User: An exposed tryptophan marks a site on my target, a bacterial ACT domain-containing protein. What does a minibinder need to sit there?

Target sequence: MAHQVSVFLENKPGRLEKITAVLKEQQLNIRAMTLSTSTAGWGILNLLVDQPERACQVLTETGHPAALREIVVAKMADVPGTLHDMLLLLAKAGLNVQNAYGTVLGDQRSAILVIDVEDAESVQHIFSEAGVETLSTEQVYRI

Starting binder: MTKEKVREALERLEEWYERSKAEALREGDPAFLSQIDRLYKPIKRQYSAWIRELEEEERRRRRR

This is the structural model for those sequences.
Amino acid sequence: MAHQVSVFLENKPGRLEKITAVLKEQQLNIRAMTLSTSTAGWGILNLLVDQPERACQVLTETGHPAALREIVVAKMADVPGTLHDMLLLLAKAGLNVQNAYGTVLGDQRSAILVIDVEDAESVQHIFSEAGVETLSTEQVYRI
Amino acid sequence: MTKEKVREALERLEEWYERSKAEALREGDPAFLSQIDRLYKPIKRQYSAWIRELEEEERRRRRR
């Protein structure tokens, strides 16, 4: 199962830049990212990187609390309605998606959806039965 | 990675957790509070396990 890195950060100027500088110095490639912040003054940065275990270790060593989280990465055609159809499958199964984000693949005709959910195995199964292509761990880290 | 660096990160995590909870409660944002809790627990477990492993490695080195 592939992993993303989830990082706590303060919602203050310069915090995101410090995290990305650590990754740059370690030559870790960020394939996709999302940032969620609130009026409560805190944020969560989700990172899809080529070496998530190493990223998690170096972020910890530099004082940035981080965890690996299991994800499912689904391949989708870059056409209207595809995302809705996938999310509808999960909703019908009663699965609560914690976070989801997407990026375009290098072929420029398809995209991926990264899904952060408590039960990644159930999502994998549901997508397999519905004919939704998911990426292997090796495929995810090659994006 | 050293035990001291993991302990420093854990201390920073605990400070963030307490401040995040206080701010989330003040703002009435239970969904974000739930998300903070869900991230905190796995990080705490991971850091605790890393500290135990590093302490075990120290004991092995001292016994040689």

Reply: That tryptophan is the target's Trp42, which forms a hydrophobic surface with Phe8, Ile44 and Pro65. The binder lays two helices across it and reaches the target helix carrying Thr60 and Glu61. All structures and binding outcomes here are computed judgments, not measurements. Each design is compared with the parent, the best design so far.

User: What happens with R12F, R19K and W50H together?

Reply: This design is a far poorer predicted binder. In the parent's first helix, Arg12 touches target Gly63, while Arg19 pairs with target Glu10 and lies against Trp42. Binder Trp50, on the second helix, covers target Gln57 and Thr60. The new complex cannot be modelled reliably, so no single change can be blamed.

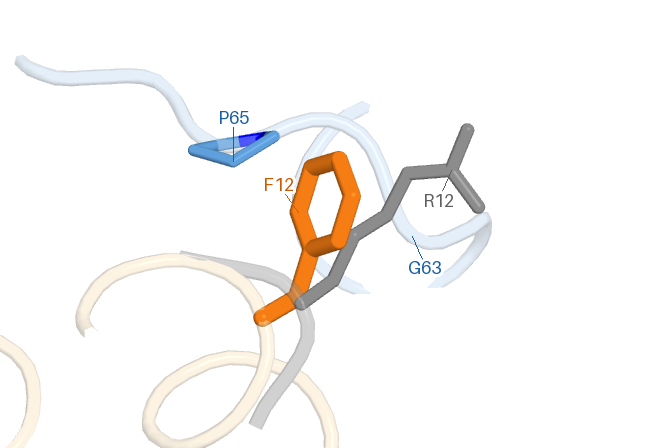
R12F is shown with the old side chain gray, the new one orange, and target Gly63 and Pro65 blue. Each close-up shows one of several predicted models, with close polar atoms joined by dashes; the description keeps to bonds found in a majority of the models.

User: And E27A?

Reply: It performs about the same in silico, so the parent stays. Binder Glu27 touches target Ala40 in a loop, whereas alanine finds no lasting partner. That peripheral contact appears dispensable.

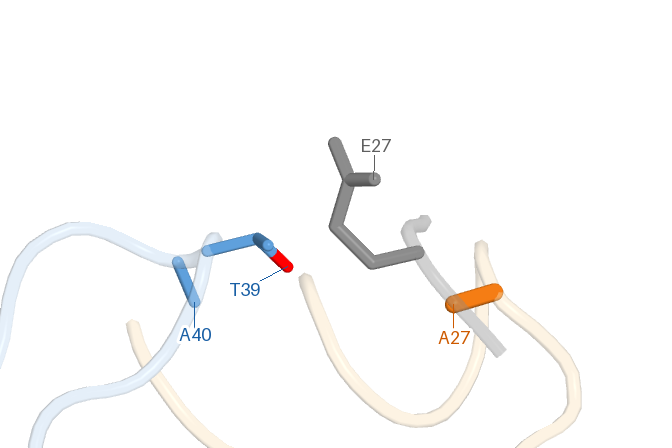
E27A is shown with target Thr39 and Ala40.

User: What about A9P?

Reply: The change is computed to be favorable and is carried forward. In the first helix, Ala9 rests on target Thr60, while proline meets Gly63 and Pro65. Proline often strains a helix, but its compact ring may suit this target loop. Elsewhere, binder Arg38 gains a salt bridge to target Asp116, and binder Arg19 loses its bridge to Glu10.

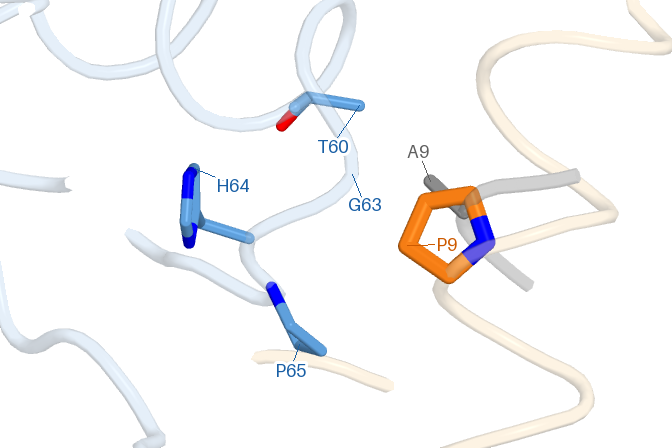
A9P is shown with target Thr60, Gly63 and Pro65.

User: How does Q35M fare?

Reply: It is computed to be neutral and is not kept. Gln35, on the second helix, only grazes target Trp42. Methionine lies against both Trp42 and Ile44, so added hydrophobic contact does not automatically help.

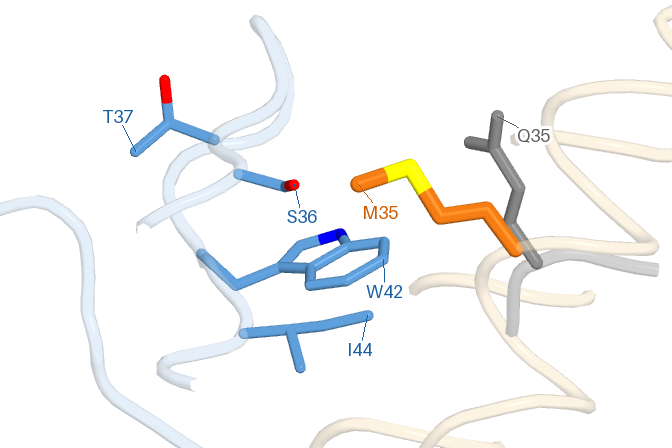
Q35M appears beside target Trp42 and Ile44.

User: What do R12H, P30K and W50A do?

Reply: Together they underperform badly in silico, leaving the binder's placement uncertain. The parent's Arg12 hydrogen-bonds to the backbone of target Gly63, its Pro30 has no steady partner, and its Trp50 covers target Cys56, Gln57 and Thr60. Losing that broad ring could be costly, but its effect is not isolated.

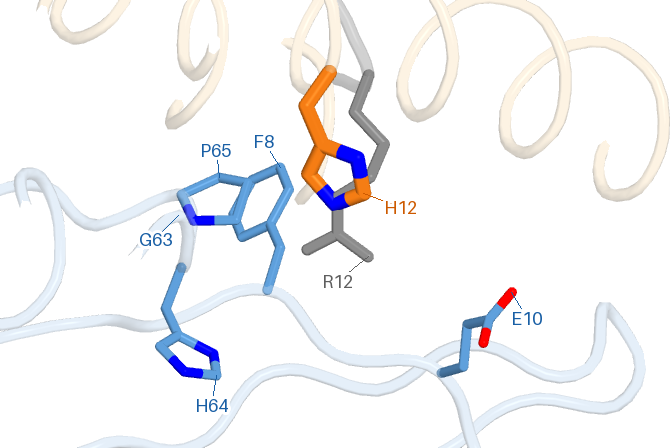
R12H appears with target Gly63, His64 and Pro65.

User: And Q35P?

Reply: It gives a poorer predicted binder and is dropped. Proline, like glutamine, only brushes target Trp42. However, binder Phe32 loses contact with Trp42, and binder Trp50 with target Gln57, which suggests a shift of the second helix.

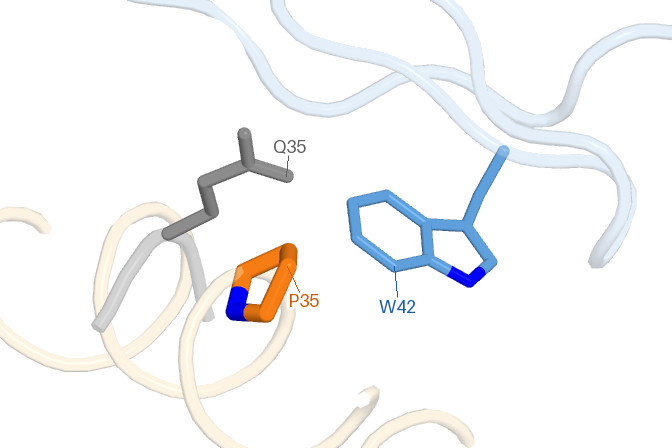
Q35P is drawn with target Trp42.

User: What about R12Q, L13N and L39F?

Reply: The set is computed to be strongly unfavorable. Besides Arg12's hydrogen bond to target Gly63, the parent has Leu13 on target Phe8 and Pro65, and Leu39 on target Phe8, Trp42 and Ile44. Polar asparagine or bulky phenylalanine might disrupt this hydrophobic center, but there is no dependable structure to check.

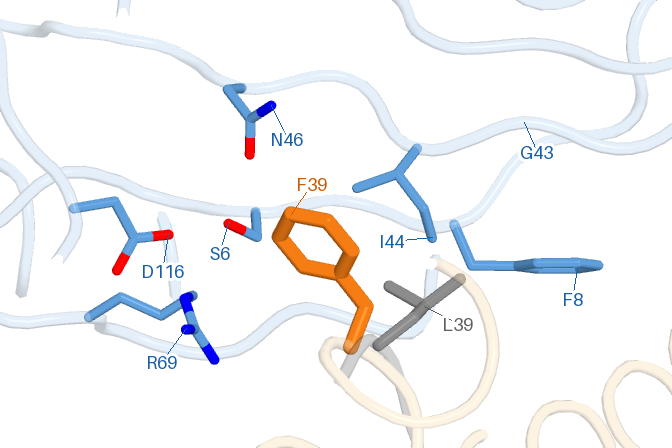
L39F is drawn with target Ser6, Phe8 and Ile44.

User: How about V6L, L13W and W50Q?

Reply: This is a much poorer predicted binder, with no trustworthy arrangement on the target. The parent's Val6 only skims target Thr60, but its Leu13 sits against Phe8 and Pro65, and its Trp50 against the target helix. Crowding at position 13 and lost aromatic surface at 50 are both possible causes.

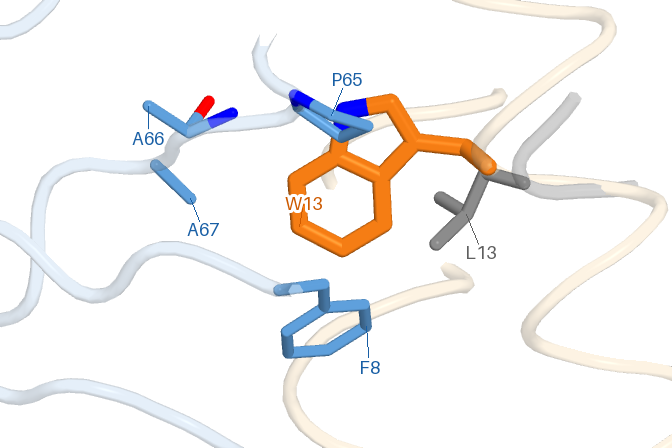
L13W is shown with target Phe8 and Pro65.

User: What comes of P9N, E23L and F32H?

Reply: The design falls far short of the parent in silico, and its contacts cannot be assigned. Binder Pro9 normally meets target Gly63 and Pro65, binder Glu23 grazes target Ala40, and binder Phe32 covers Ala40 and Trp42. Making two hydrophobic contacts more polar may explain the loss.

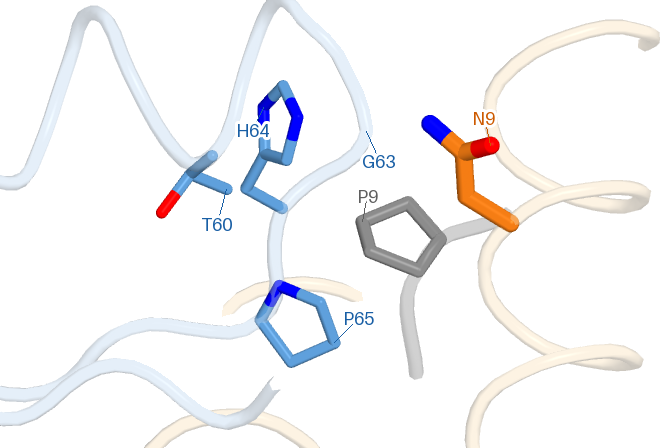
P9N appears with target Gly63 and Pro65.

User: And S20A, Q35P and P42D?

Reply: This combination outperforms the parent in silico and replaces it. On the second helix, Pro42 scarcely reaches target Ala67 and Arg69, whereas Asp42 forms a salt bridge with Arg69. Binder Ala20 gives up serine's faint contact with target Trp42, while binder Pro35 now rests on that ring. Binder Ile36 also gains target Phe8, Trp42 and Ile44. Pairing charges and removing a mid-helix proline plausibly help, though neither is isolated. Q35P alone is computed to be unfavorable, so its companions seem to offset or alter its effect.

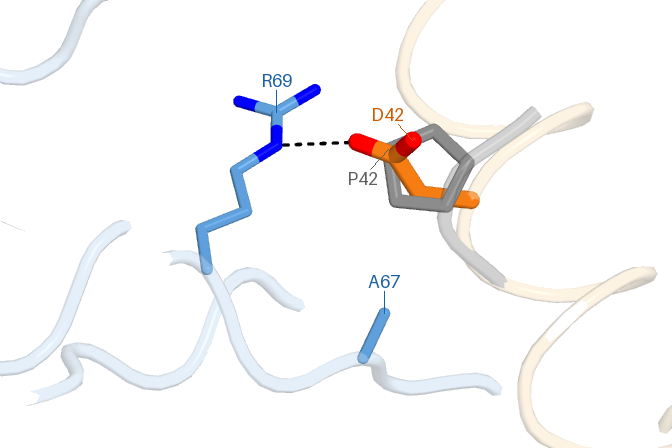
P42D is shown with target Ala67 and Arg69.

User: What does I36M do?

Reply: Predicted binding is essentially unchanged, and Ile36 stays. Both side chains reach from the second helix to target Phe8, Trp42 and Ile44, so this patch seems to accept either hydrophobic shape.

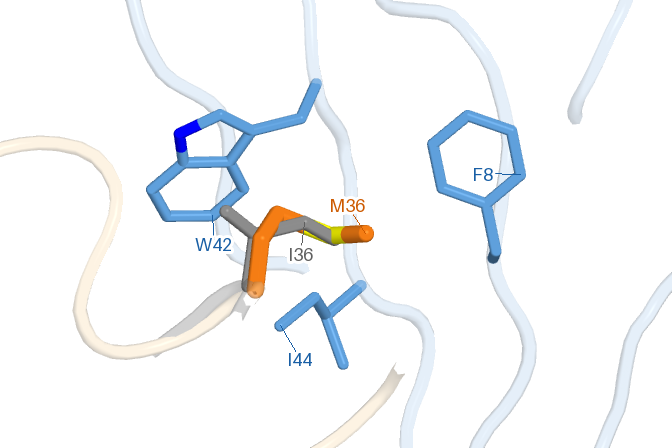
I36M is drawn with target Phe8, Trp42 and Ile44.

User: And I43V?

Reply: It is a comparable predicted binder and is not adopted. Ile43, on the second helix, spans target Pro65, Ala66 and Ala67. Valine, one carbon smaller, keeps the first two, which apparently suffices.

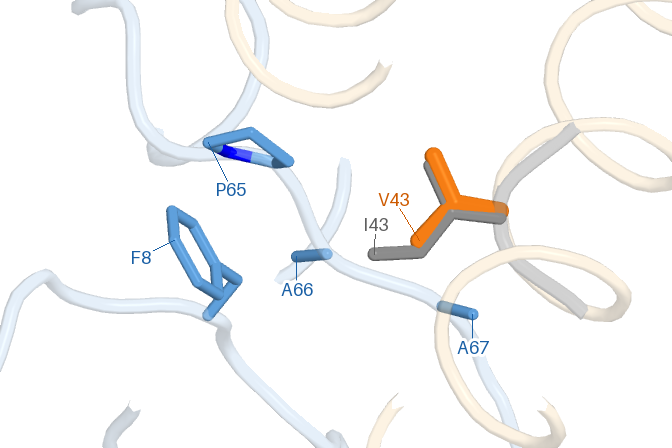
I43V appears with target Pro65, Ala66 and Ala67.

User: How does Y47V turn out?

Reply: It is computed to be highly unfavorable. Binder Tyr47 lies against target Thr60 and hydrogen-bonds to both Thr60 and the Ala66 backbone. Valine, short and lacking a hydroxyl, hardly reaches Thr60. The binder's Met1 also loses its hydrogen bond to target Glu61, and its Lys5 loses contact there, suggesting that tyrosine anchors this whole end.

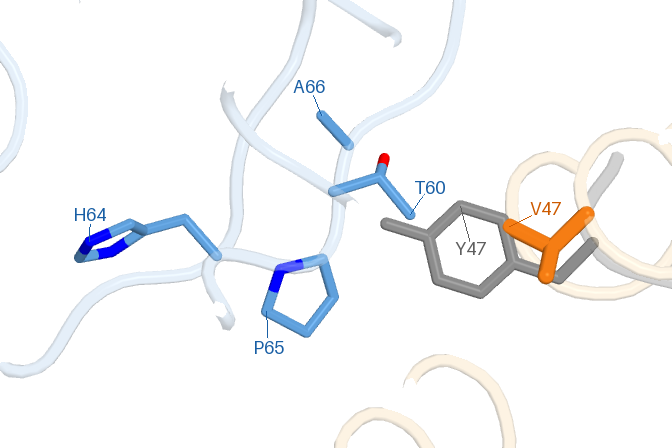
Y47V is shown with target Thr60 and Ala66.

User: What about I43F?

Reply: It underperforms by a wide margin in silico. Phenylalanine keeps isoleucine's partners and adds target Ser6, but binder Lys5 leaves target Glu61 and binder Pro35 leaves target Trp42. The larger ring may wedge the surfaces apart.

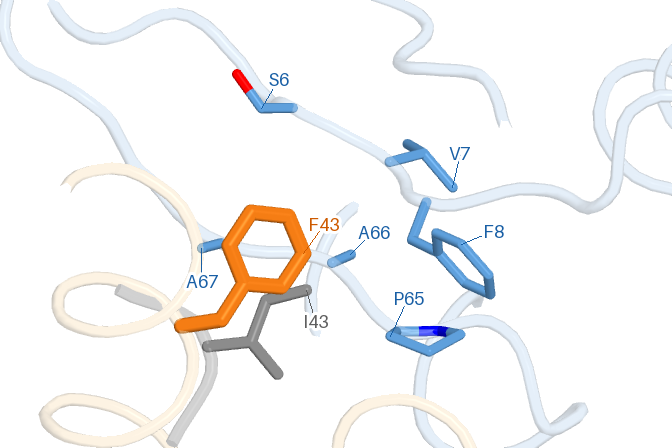
I43F is drawn with target Ser6, Pro65, Ala66 and Ala67.

User: And I43T?

Reply: That makes a poorer predicted binder. Threonine touches target Phe8 and Ala67 but loses Pro65 and Ala66. Since similarly sized valine is tolerated, the likely problem is a polar hydroxyl on a nonpolar surface.

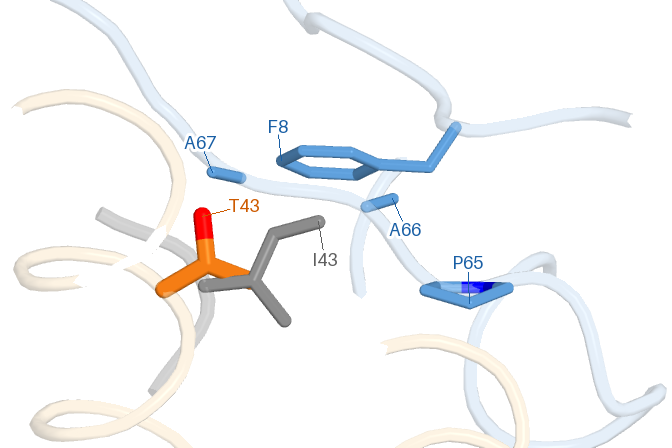
I43T appears with target Phe8, Pro65, Ala66 and Ala67.

User: What happens with M1E, L13Y and I43V?

Reply: They are computed to be very unfavorable together. At the binder's tip, glutamate loses Met1's packing and backbone hydrogen bond with target Glu61, perhaps through charge repulsion. Binder Tyr13 retains target Phe8 and Pro65 but adds bulk and a hydroxyl. Binder Val43 again holds Pro65 and Ala66, and as it is neutral alone, suspicion falls on the other two changes.

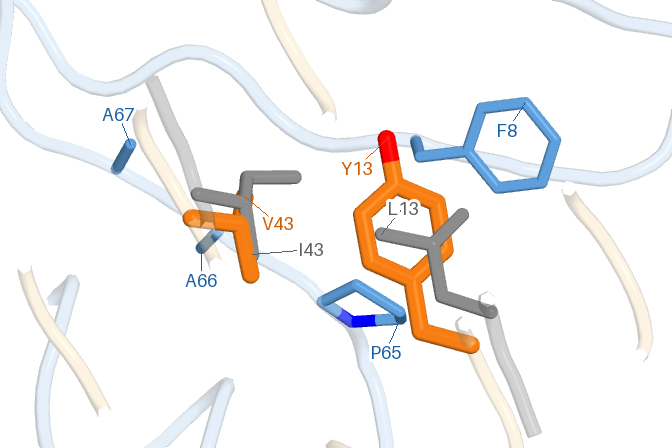
I43V and L13Y are shown with target Phe8, Pro65 and Ala66.

User: How does W16M fare?

Reply: It roughly matches the parent in silico, so Trp16 remains. From the first helix, tryptophan contacts target Phe8, Glu10 and Trp42, while methionine contacts Phe8, Leu9, Trp42 and Pro65. Binder Arg19 regains its bridge to target Glu10, but binder Pro9 loses target Gly63, so gains and losses may cancel.

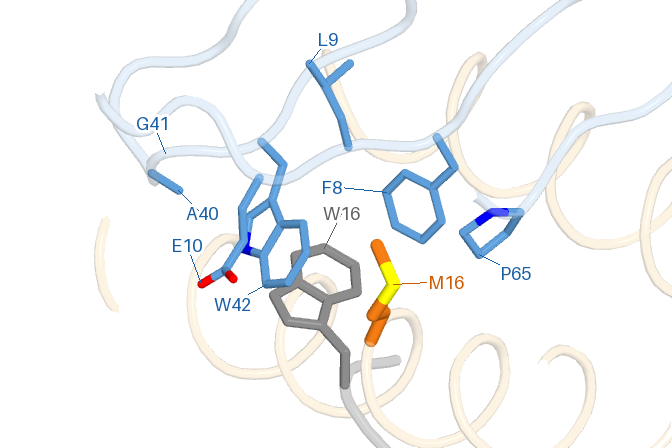
W16M is drawn with target Phe8, Glu10 and Trp42.

User: And R12L?

Reply: The result is a better predicted binder, and the change is kept. In this parent, Arg12 has no stable target contact, whereas leucine settles against target Pro65. Binder Trp16 also reaches Pro65, and target Trp42 trades binder Pro35 and Ile36 for Arg19 and Ala20. Leucine probably extends the first helix's hydrophobic face. Phenylalanine, histidine and glutamine appear here only alongside other changes, so they cannot be compared fairly.

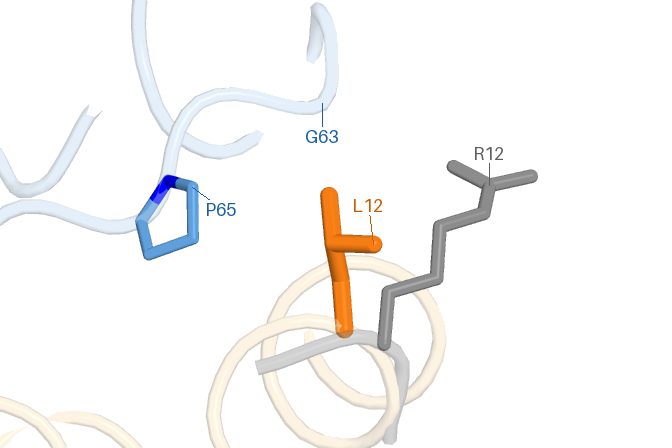
R12L appears with target Gly63 and Pro65.

User: Which design is best overall?

Reply: The one carrying A9P, R12L, S20A, Q35P and P42D, a far better predicted binder than the start, with a confidently modelled interface.

Final sequence: MTKEKVREPLELLEEWYERAKAEALREGDPAFLSPIDRLYKDIKRQYSAWIRELEEEERRRRRR

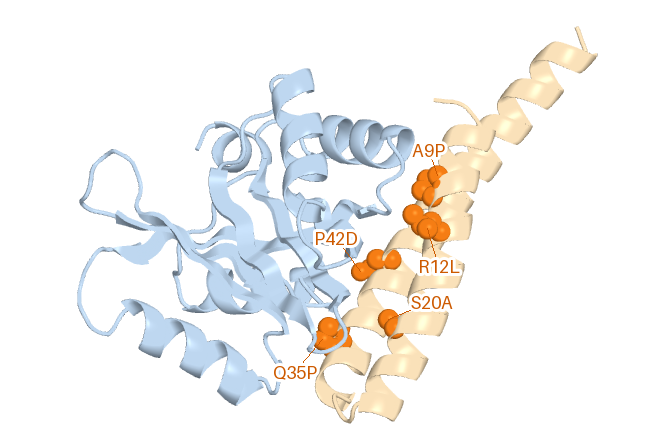
The final complex shows the target in pale blue and the binder in pale orange, with side chains that differ from the start as orange spheres.

User: What does this target want from a binder?

Reply: The predictions favor a closely fitted hydrophobic center. Binder Pro9, Leu12, Leu13 and Ile43 surround target Pro65, while binder Trp16, Phe32, Ile36 and Leu39 cover the patch formed by target Phe8, Trp42 and Ile44. Methionine is tolerated at binder positions 16 and 36, and position 43 does best with isoleucine or valine.

Around that center, they favor a tyrosine at binder position 47, bonding to target Thr60 and Ala66. The best design also pairs its Asp42 with target Arg69 and its Arg38 with target Asp116, though neither bridge is tested alone.

The clearest things to avoid in the binder are shrinking Tyr47 and placing an aromatic or polar side chain at 43. Replacing Leu13 or Trp50 also looks risky for predicted binding, but that evidence comes only from combined changes.